The target is the archaeal sulfur reduction protein DsrE: MTKKIIVIVTQPPYGKEEAYGAIPLASAQTAVDNEAEVIFVSGGVHSVVKGQQTGYGSPAVWKKDVPSIENEIKEHLDIVNFYVVDSYLKKRGISDNEIIEGVKKITLSNLTDKILESDVTLVF

The starting antibody Fv, numbered sequentially along each chain, is: VH: EVQLQESGPSLVKPSQTLSLTCSVTGDSDTYHALSWIRKFPGNKLEYMGYILTSGNSGYHPSLKSRISITRDTSKNQYYLQLNSVTTEDTATYYCARTQLKYWGQGTSVTVSS VL: DIVLTQSPATLSVTPGDSVSLSCRASQSVDDFLHWYQQKSHESPRLLIKYASTLESGIPSRFSGSGSGTDFTLSINSVETEDFGMYFCQQSKKKPPTFGGGTKLEIK

The two are predicted to dock like this:
Amino acid sequence: MTKKIIVIVTQPPYGKEEAYGAIPLASAQTAVDNEAEVIFVSGGVHSVVKGQQTGYGSPAVWKKDVPSIENEIKEHLDIVNFYVVDSYLKKRGISDNEIIEGVKKITLSNLTDKILESDVTLVF
Amino acid sequence: EVQLQESGPSLVKPSQTLSLTCSVTGDSDTYHALSWIRKFPGNKLEYMGYILTSGNSGYHPSLKSRISITRDTSKNQYYLQLNSVTTEDTATYYCARTQLKYWGQGTSVTVSS
Amino acid sequence: DIVLTQSPATLSVTPGDSVSLSCRASQSVDDFLHWYQQKSHESPRLLIKYASTLESGIPSRFSGSGSGTDFTLSINSVETEDFGMYFCQQSKKKPPTFGGGTKLEIK
């Protein structure tokens, strides 16, 4: 039976790796024939901003040794669906043209509906 | 600009393993999934699976028991292995990258006695 | 699996005509629907992503519209290089699936 898995990312990607674990986990669900979605809320919305630097800004270490959360999202756009809650973007002054293409904006009400329809909700 | 090219045998006998290679050139960005897609006679396209930069793979449920997608990072090559083929596996095989934006030219494979 | 049904199967036109190609999904795919062109002996070429976003380098005579289950690819003033196959593809649910294609041919 196909399960609906929702992974909510609440933490920003700066120096902590919780957001980095969310995407591989969601990807692993689709590999076992489950449906998986990744939804960015609160501080997690920074993960969907283009050109966002995490850690040392844009030093060679982050560019060459550890993929950015932006690159992780882009790599997985065809594997899992990504959403961001609009009110948290507005609260932080993040405009539409700053968001990674392929990440869909939803409302808090849409998030509530998705949680209620899911089989498992995980929070990072 | 990234370029992809598939290579391998054009004829495979039933019950054998189909082995194909995707060679990638012109790409300095290694943070994109590599996908395999096939086109059956009659223009039906089927997404077969992917491999990530981490090395993790995911497969179409109907193929999971007999498919393997792997890579050799030193050669920038990606491999498709499909075991126990039948005539129903006759198709043109493509590798594709970057949300299926960049495609190879395709390699035609016939499964026949 | 989400089934994508494309119509018509074949569309015969004269260069300069404007045309619309239809793609219907068996269930909602929101705007996670993409359009490809494939000419004879060539690989697929991405034209439109996320229902309506024109891929970089694609002529502006191509446009996409729709959401949910009903999608349209429009070609304003067809040119001779536009003849070939057109496929829609959804990425809302795994596995990704493709339509059966529409052949655009010269009358």
């Amino acid at each position: 039976m196909t399960k609906k898995i929702i992974v909510i990312v609440t933490q920003p990607p700066y120096g902590k790796e919780e957001a980095y674990g969310a995407i591989p986990l969601a990807s692993a669900q689709t590999a076992v024939d489950n449906e998986a979605e990744v939804i960015f809320v609160s501080g997690g919305v920074h993960s969907v901003v283009k050109g966002q630097q995490t850690g040392y800004g844009s030093p060679a270490v982050w560019k060459k040794d550890v993929p950015s959360i932006e690159n992780e999202i882009k790599e997985h756009l065809d594997i899992v669906n990504f959403y961001v809650v609009d009110s948290y973007l507005k609260k932080r002054g993040i405009s539409d043209n700053e968001i990674i293409e392929g990440v869909k904006k939803i409302t808090l009400s849409n998030l509530t509906d998705k949680i209620l329809e899911s089989d498992v909700t995980l929070v990072f | 600009e990234v370029q992809l090219q598939e290579s391998g045998p054009s004829l495979v006998k039933p019950s054998q393993t189909l082995s194909l290679t995707c060679s990638v050139t012109g790409d300095s960005d290694t943070y994109h999934a590599l996908s395999w897609i096939r086109k059956f006679p009659g223009n039906k396209l089927e997404y077969m699976g992917y491999i990530l930069t981490s090395g993790n793979s995911g497969y179409h449920p109907s193929l999971k028991s007999r498919i393997s997608i792997t890579r050799d990072t030193s050669k920038n090559q990606y491999y498709l292995q499909l075991n126990s083929v039948t005539t129903e596996d006759t198709a043109t095989y493509y590798c594709a990258r970057t949300q299926l934006k960049y495609w190879g030219q395709g390699t035609s494979v016939t499964v026949s006695s | 699996d989400i089934v994508l049904t494309q119509s018509p199967a074949t569309l015969s036109v004269t260069p300069g005509d404007s045309v619309s190609l239809s793609c219907r999904a068996s269930q909602s795919v929101d705007d996670f629907l993409h359009w490809y062109q494939q000419k004879s002996h060539e690989s697929p070429r991405l034209l439109i992503k996320y229902a309506s976003t024109l891929e970089s380098g694609i002529p502006s005579r191509f446009s996409g519209s729709g959401s949910g289950t009903d999608f349209t690819l429009s070609i304003n003033s067809v040119e001779t290089e536009d003849f070939g196959m057109y496929f829609c593809q959804q990425s809302k649910k795994k596995p990704p699936t493709f339509g059966g294609g529409t052949k655009l041919e010269i009358k």

All structures and binding outcomes here are predictions from modeling, not measurements.

What happens with VH A33L + VH T53S + VL S52T? VH A33 grazes target E75, VH T53 hydrogen-bonds to it through backbone and side chain, and VL S52 has no lasting contact.

Predicted affinity increases, and this becomes the baseline. VH S53 keeps both bonds, while VH L33 adds a backbone bond to E75 and rests against target I79. The added contact may explain the gain, though no mutation is tested alone.

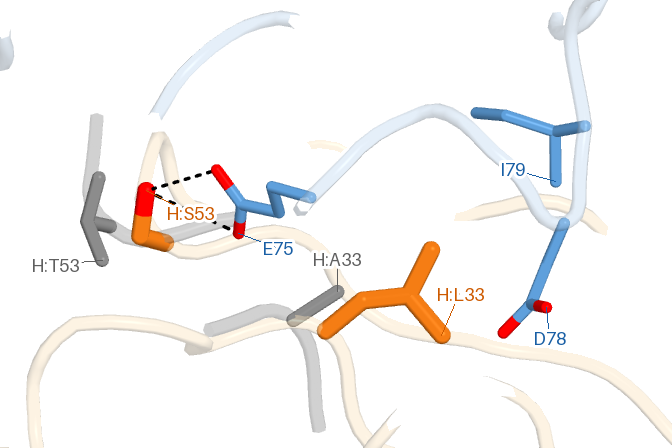
VH T53S and VH A33L beside target E75, D78 and I79, with old side chains gray, new ones orange and target residues blue. Here and below, any dashes link polar atoms that lie close in one sampled model; the text counts only contacts that most of the models share.

How does VH Y31L + VH S53E + VH L100V fare? VH Y31 brushes target E75, VH S53 bonds to it twice, and VH L100 skims target D78.

The variant is predicted to bind worse. VH L31 touches target P67, N71 and E75, but VH E53 keeps only its backbone bond. The bonds from VH L33 to E75 and from VH Q99 to target K74 also disappear. Replacing a hydroxyl with an acid beside another acid is a likely cost.

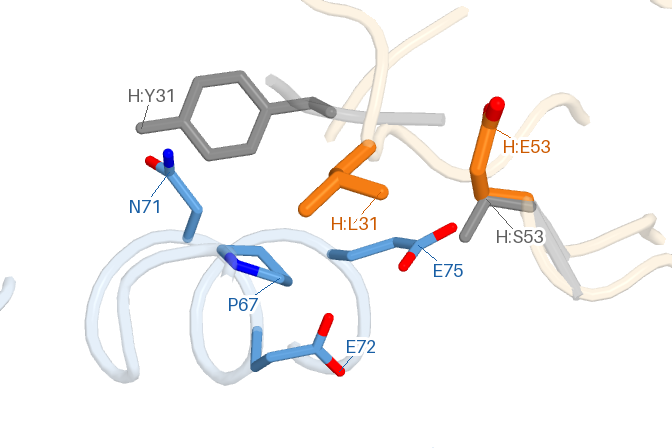
VH Y31L and VH S53E near target P67, N71 and E75, with the old binder overlaid on the new pose.

What about VH S35T + VL D31N? VH S35 makes no regular contact, and VL D31 lightly touches target K104.

Predicted affinity is essentially unchanged, so the baseline stays. Both replacements behave like the originals, as might be expected of conservative swaps at the margins. New contacts from VL D30 and VL K92 bring no net benefit.

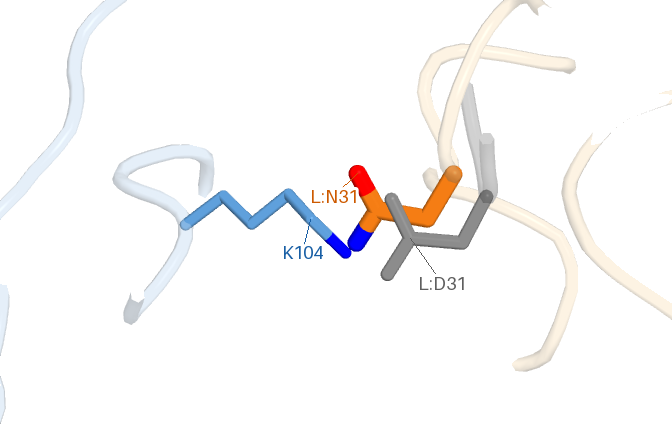
VL D31N beside target K104.

Does VH L33G + VH L100R + VL F32Q change the picture? VH L33 contacts target E75 and I79, VH L100 grazes target D78, and VL F32 lies against target K104.

The set is predicted to be harmless, but no improvement, and is not kept. VH G33 retains the backbone bond and loses I79, VL Q32 lets go of K104, and VH R100 forms a salt bridge with D78. The new charge pair may offset the lost packing.

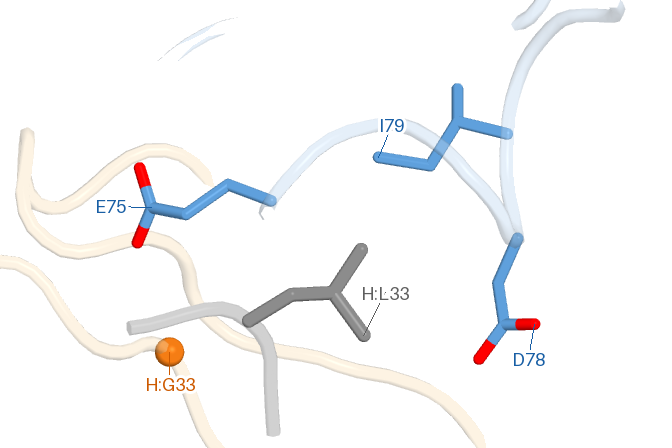
VH L33G near target E75, D78 and I79.

Where does VH Y50W + VH S53T + VL S91Y lead? VH Y50 leans on target I79, VH S53 bonds to target E75, and VL S91 just reaches target N81.

The design is about as likely to bind as the baseline, by the model, and is set aside. VH W50 holds I79 and adds target A31, and VH T53 keeps both E75 bonds, although VH L33 and VH Q99 each lose a hydrogen bond. Preserving the aromatic ring and the hydroxyl probably makes these swaps tolerable.

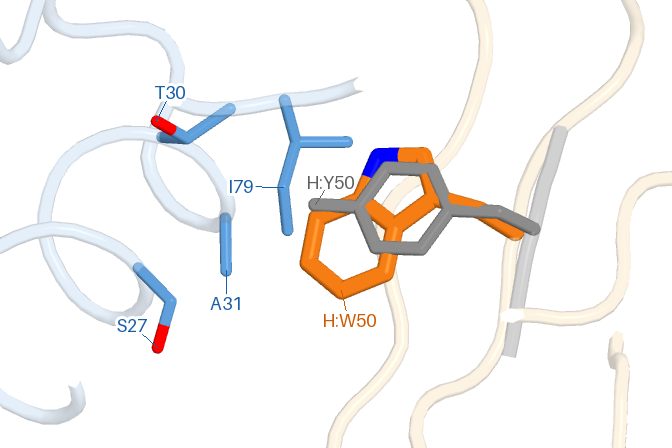
VH Y50W among target S27, T30, A31 and I79.

What does VL K94R + VL P96L do? Both sit in the third light-chain loop, where K94 touches target T30 and P96 has no consistent partner.

The pair is predicted to be helpful and enters the baseline. VL R94 hydrogen-bonds to the backbone of target D78 and I79, and VL L96 settles against D78. Arginine offers several donors for backbone carbonyls, and leucine reaches farther than proline, so either could contribute.

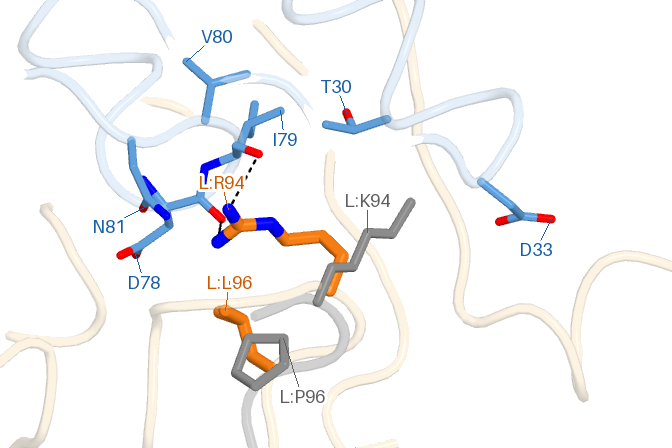
VL K94R and VL P96L near target T30, D78 and I79.

What comes of VH Y31R + VL D30E + VL R94H? VH Y31 now bonds to the backbone of target D65 and touches P67 and N71. VL D30 grazes target Y83, and VL R94 holds the target's D78 and I79 backbone.

Predicted affinity is higher, and all three mutations join the baseline. VH R31 and VL H94 make fewer contacts than their predecessors. VL E30, however, hydrogen-bonds to Y83 and forms salt bridges with target K104 and K114, while VL S91 gains a backbone bond to target N81. Glutamate's extra reach plausibly drives the gain, despite bringing it near the acidic target E37.

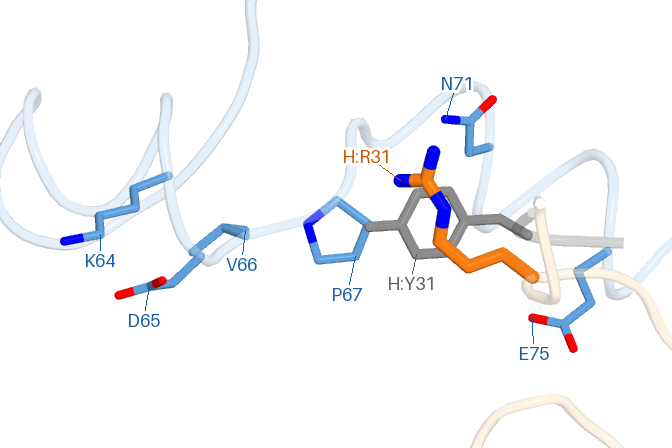
VH Y31R near target D65, P67, N71 and E75.

How does the interface respond to VH Y50Q + VL F32L + VL K49F? VH Y50 covers target I79, VL F32 lies across target N81, Y83 and K104, and the framework residue VL K49 pairs with target E101.

Predicted affinity decreases sharply. The model cannot place the antibody reliably, so there are no new contacts to interpret. Removing two aromatic contacts and a salt bridge at once may be too much, though the earlier set containing VL F32Q was tolerated.

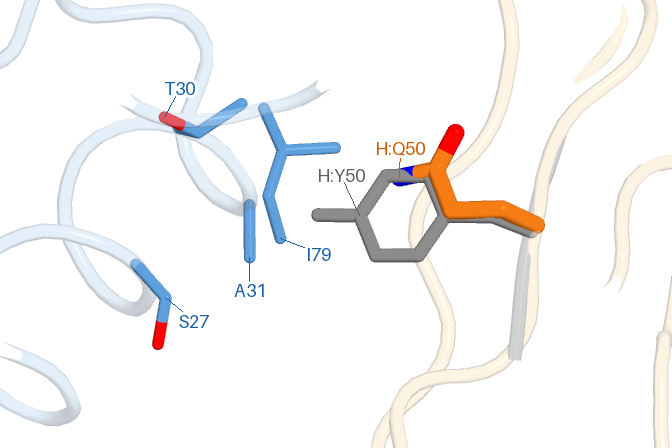
VH Y50Q near target T30, A31 and I79, with the variant overlaid on the earlier design's pose.

What is the effect of VH L52N + VH L100I? VH L52 nestles against target E75, H76 and I79, while VH L100 skims target D78.

This variant is predicted to bind much worse. VH N52 hydrogen-bonds to H76 but gives up the packing. VH I100 and VH Q99 gain backbone bonds to D78, and Q99 loses its bond to target K74. The new polar contacts probably cannot replace leucine's hydrophobic fit, although isoleucine's branching could also disturb its loop.

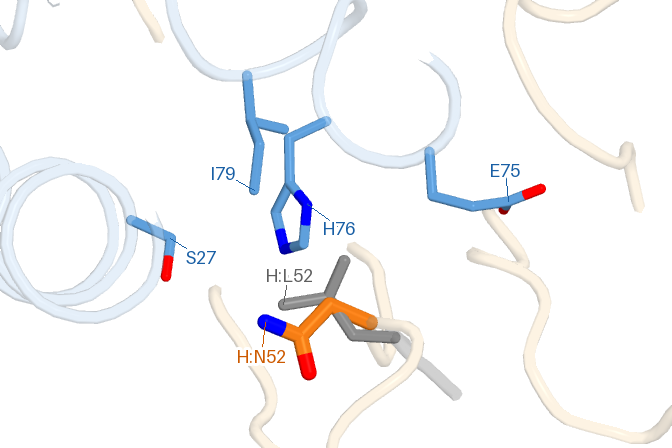
VH L52N beside target E75, H76 and I79.

How about VH Y50E + VL K92R? VH Y50 rests on target I79, and VL K92 has a salt bridge to target E37 and a hydrogen bond to N81.

By the model, the design is far less likely to bind. VH E50 still touches I79, and VL R92 keeps both interactions while approaching target K4 and K114. A charge against hydrophobic I79 and repulsion from those lysines are both plausible causes.

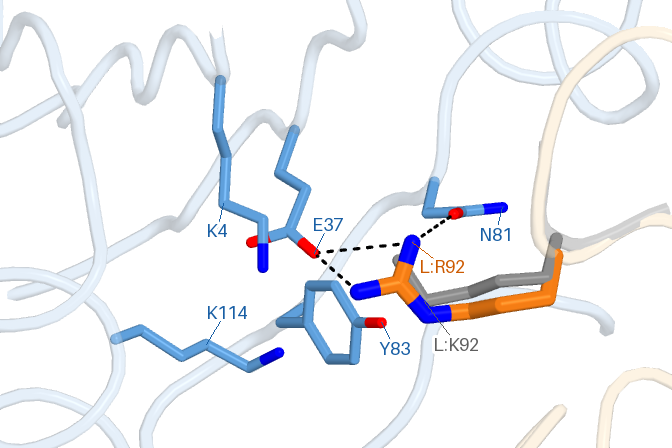
VL K92R among target K4, E37, N81 and K114.

What follows from VH T30R + VH R31Y + VL E30D? VH T30 stays clear of the target, VH R31 brushes target P67 and E75, and VL E30 engages target Y83, K104 and K114.

Predicted affinity is lower. VH R30 finds no partner, and VH Y31 touches P67. VL D30 keeps the Y83 bond but loses both salt bridges, suggesting that aspartate is too short here.

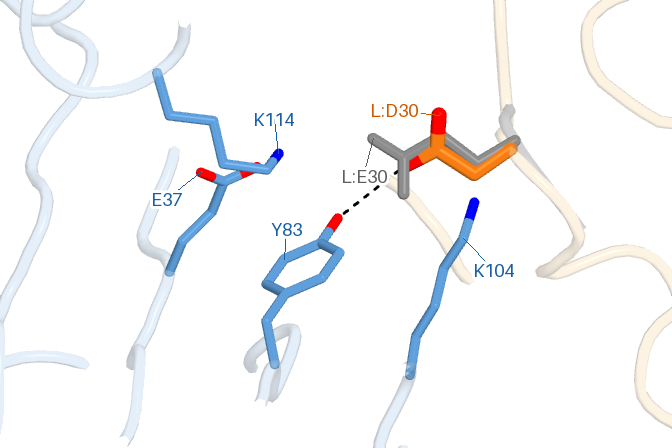
VL E30D near target Y83, K104 and K114.

What does the model make of VH Y59E + VL D31Q + VL K93G? VH Y59 grazes target D33, VL D31 touches target K104, and VL K93 forms a salt bridge with target E35.

The combination is predicted to be harmful. The first two positions keep similar contacts, but VL G93 has no side chain to reach E35, and VH Q99 loses its bond to target K74. The missing salt bridge is the likeliest cause.

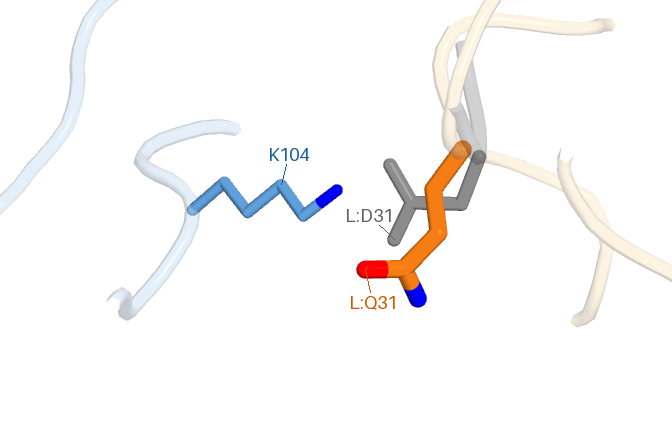
VL D31Q beside target K104.

Do VH R31Y + VH H32Y + VH L100M make a difference? All three old residues make only glancing contact: R31 with target P67 and E75, H32 with E75, and L100 with target D78.

Predicted affinity holds about level, and the baseline stands. VH Y31 rests on P67, and the other two remain peripheral. Because VH R31Y is tolerated here, VL E30D looks the more likely reason for the earlier drop when the two came together.

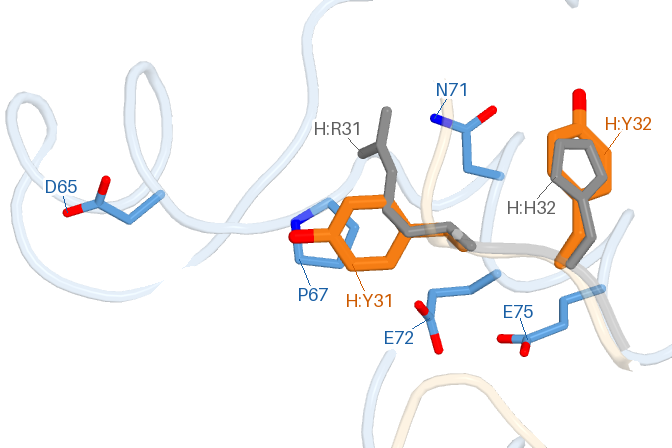
VH R31Y and VH H32Y near target P67, N71 and E75.

How does VH L100N + VL Y50S + VL K93M turn out? VH L100 skims target D78, VL Y50 lies over target E101 and G102, and VL K93 pairs with target E35.

Predicted affinity is much lower. VL S50 loses contact, and VL M93 hardly reaches E35, although VL K92 picks up a salt bridge there. The contacts of VL S91 with target N81 and VL L96 with D78 also vanish. Losing both a broad ring and a charge probably loosens the light chain's hold.

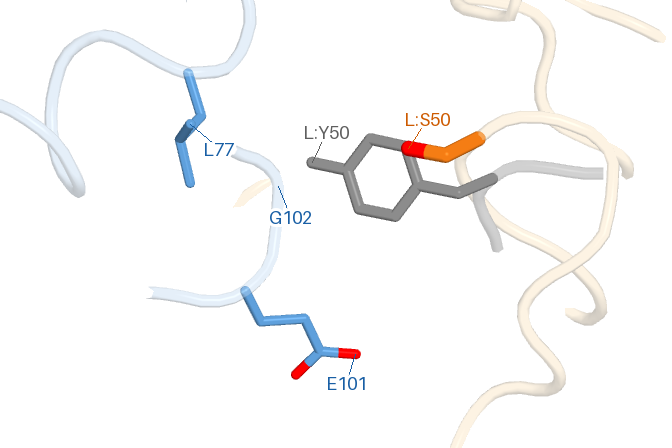
VL Y50S near target L77, E101 and G102.

What happens with VH L52F + VH S53I? VH L52 fits against target E75, H76 and I79, and VH S53 bonds twice to E75.

The pair is predicted to bind worse. VH F52 keeps H76 and I79, but VH I53 loses both bonds, and a new salt bridge from VH R31 to E75 does not make up the difference. As with VH S53E, the missing hydroxyl is a likely cause.

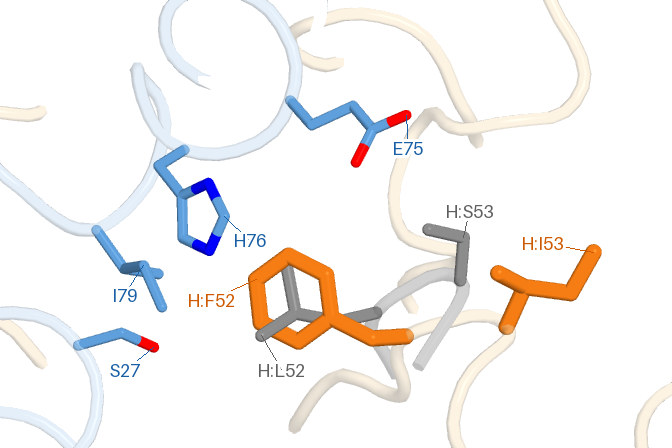
VH L52F and VH S53I beside target E75, H76 and I79.

The best design comes from step 7 and is predicted to bind far better than the start. It carries VH Y31R + VH A33L + VH T53S + VL D30E + VL S52T + VL K94H + VL P96L.

Its sequence is: VH: EVQLQESGPSLVKPSQTLSLTCSVTGDSDTRHLLSWIRKFPGNKLEYMGYILSSGNSGYHPSLKSRISITRDTSKNQYYLQLNSVTTEDTATYYCARTQLKYWGQGTSVTVSS VL: DIVLTQSPATLSVTPGDSVSLSCRASQSVEDFLHWYQQKSHESPRLLIKYATTLESGIPSRFSGSGSGTDFTLSINSVETEDFGMYFCQQSKKHPLTFGGGTKLEIK

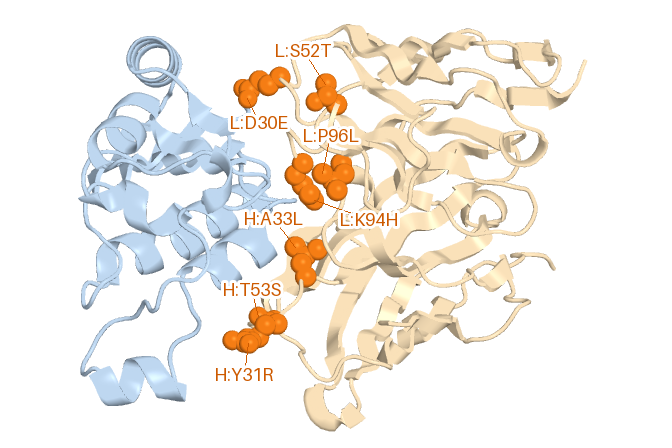
The final complex, with the target pale blue, the binder pale orange and side chains that differ from the start as orange spheres.

Although every step mixes mutations, the predictions favor a consistent pattern. Around target I79, they favor an aromatic at VH 50 and leucine at VH 52, with leucine at VH 33 adding optional packing. Target E75 is best met by serine or threonine at VH 53. On the light chain, they favor glutamate at VL 30 to reach target K104 and K114, lysines at VL 92 and 93 for target E37 and E35, tyrosine at VL 50 over target E101 and G102, and leucine at VL 96 against target D78. The best design also retains VH Q99 at target K74 and the framework lysines VH K64 and VL K49, paired with target D33 and E101.

The predictions argue against polar or charged replacements at VH 50 and 52, removing the hydroxyl at VH 53, shortening VL E30, and stripping VL 50 of its ring or VL 93 of its charge.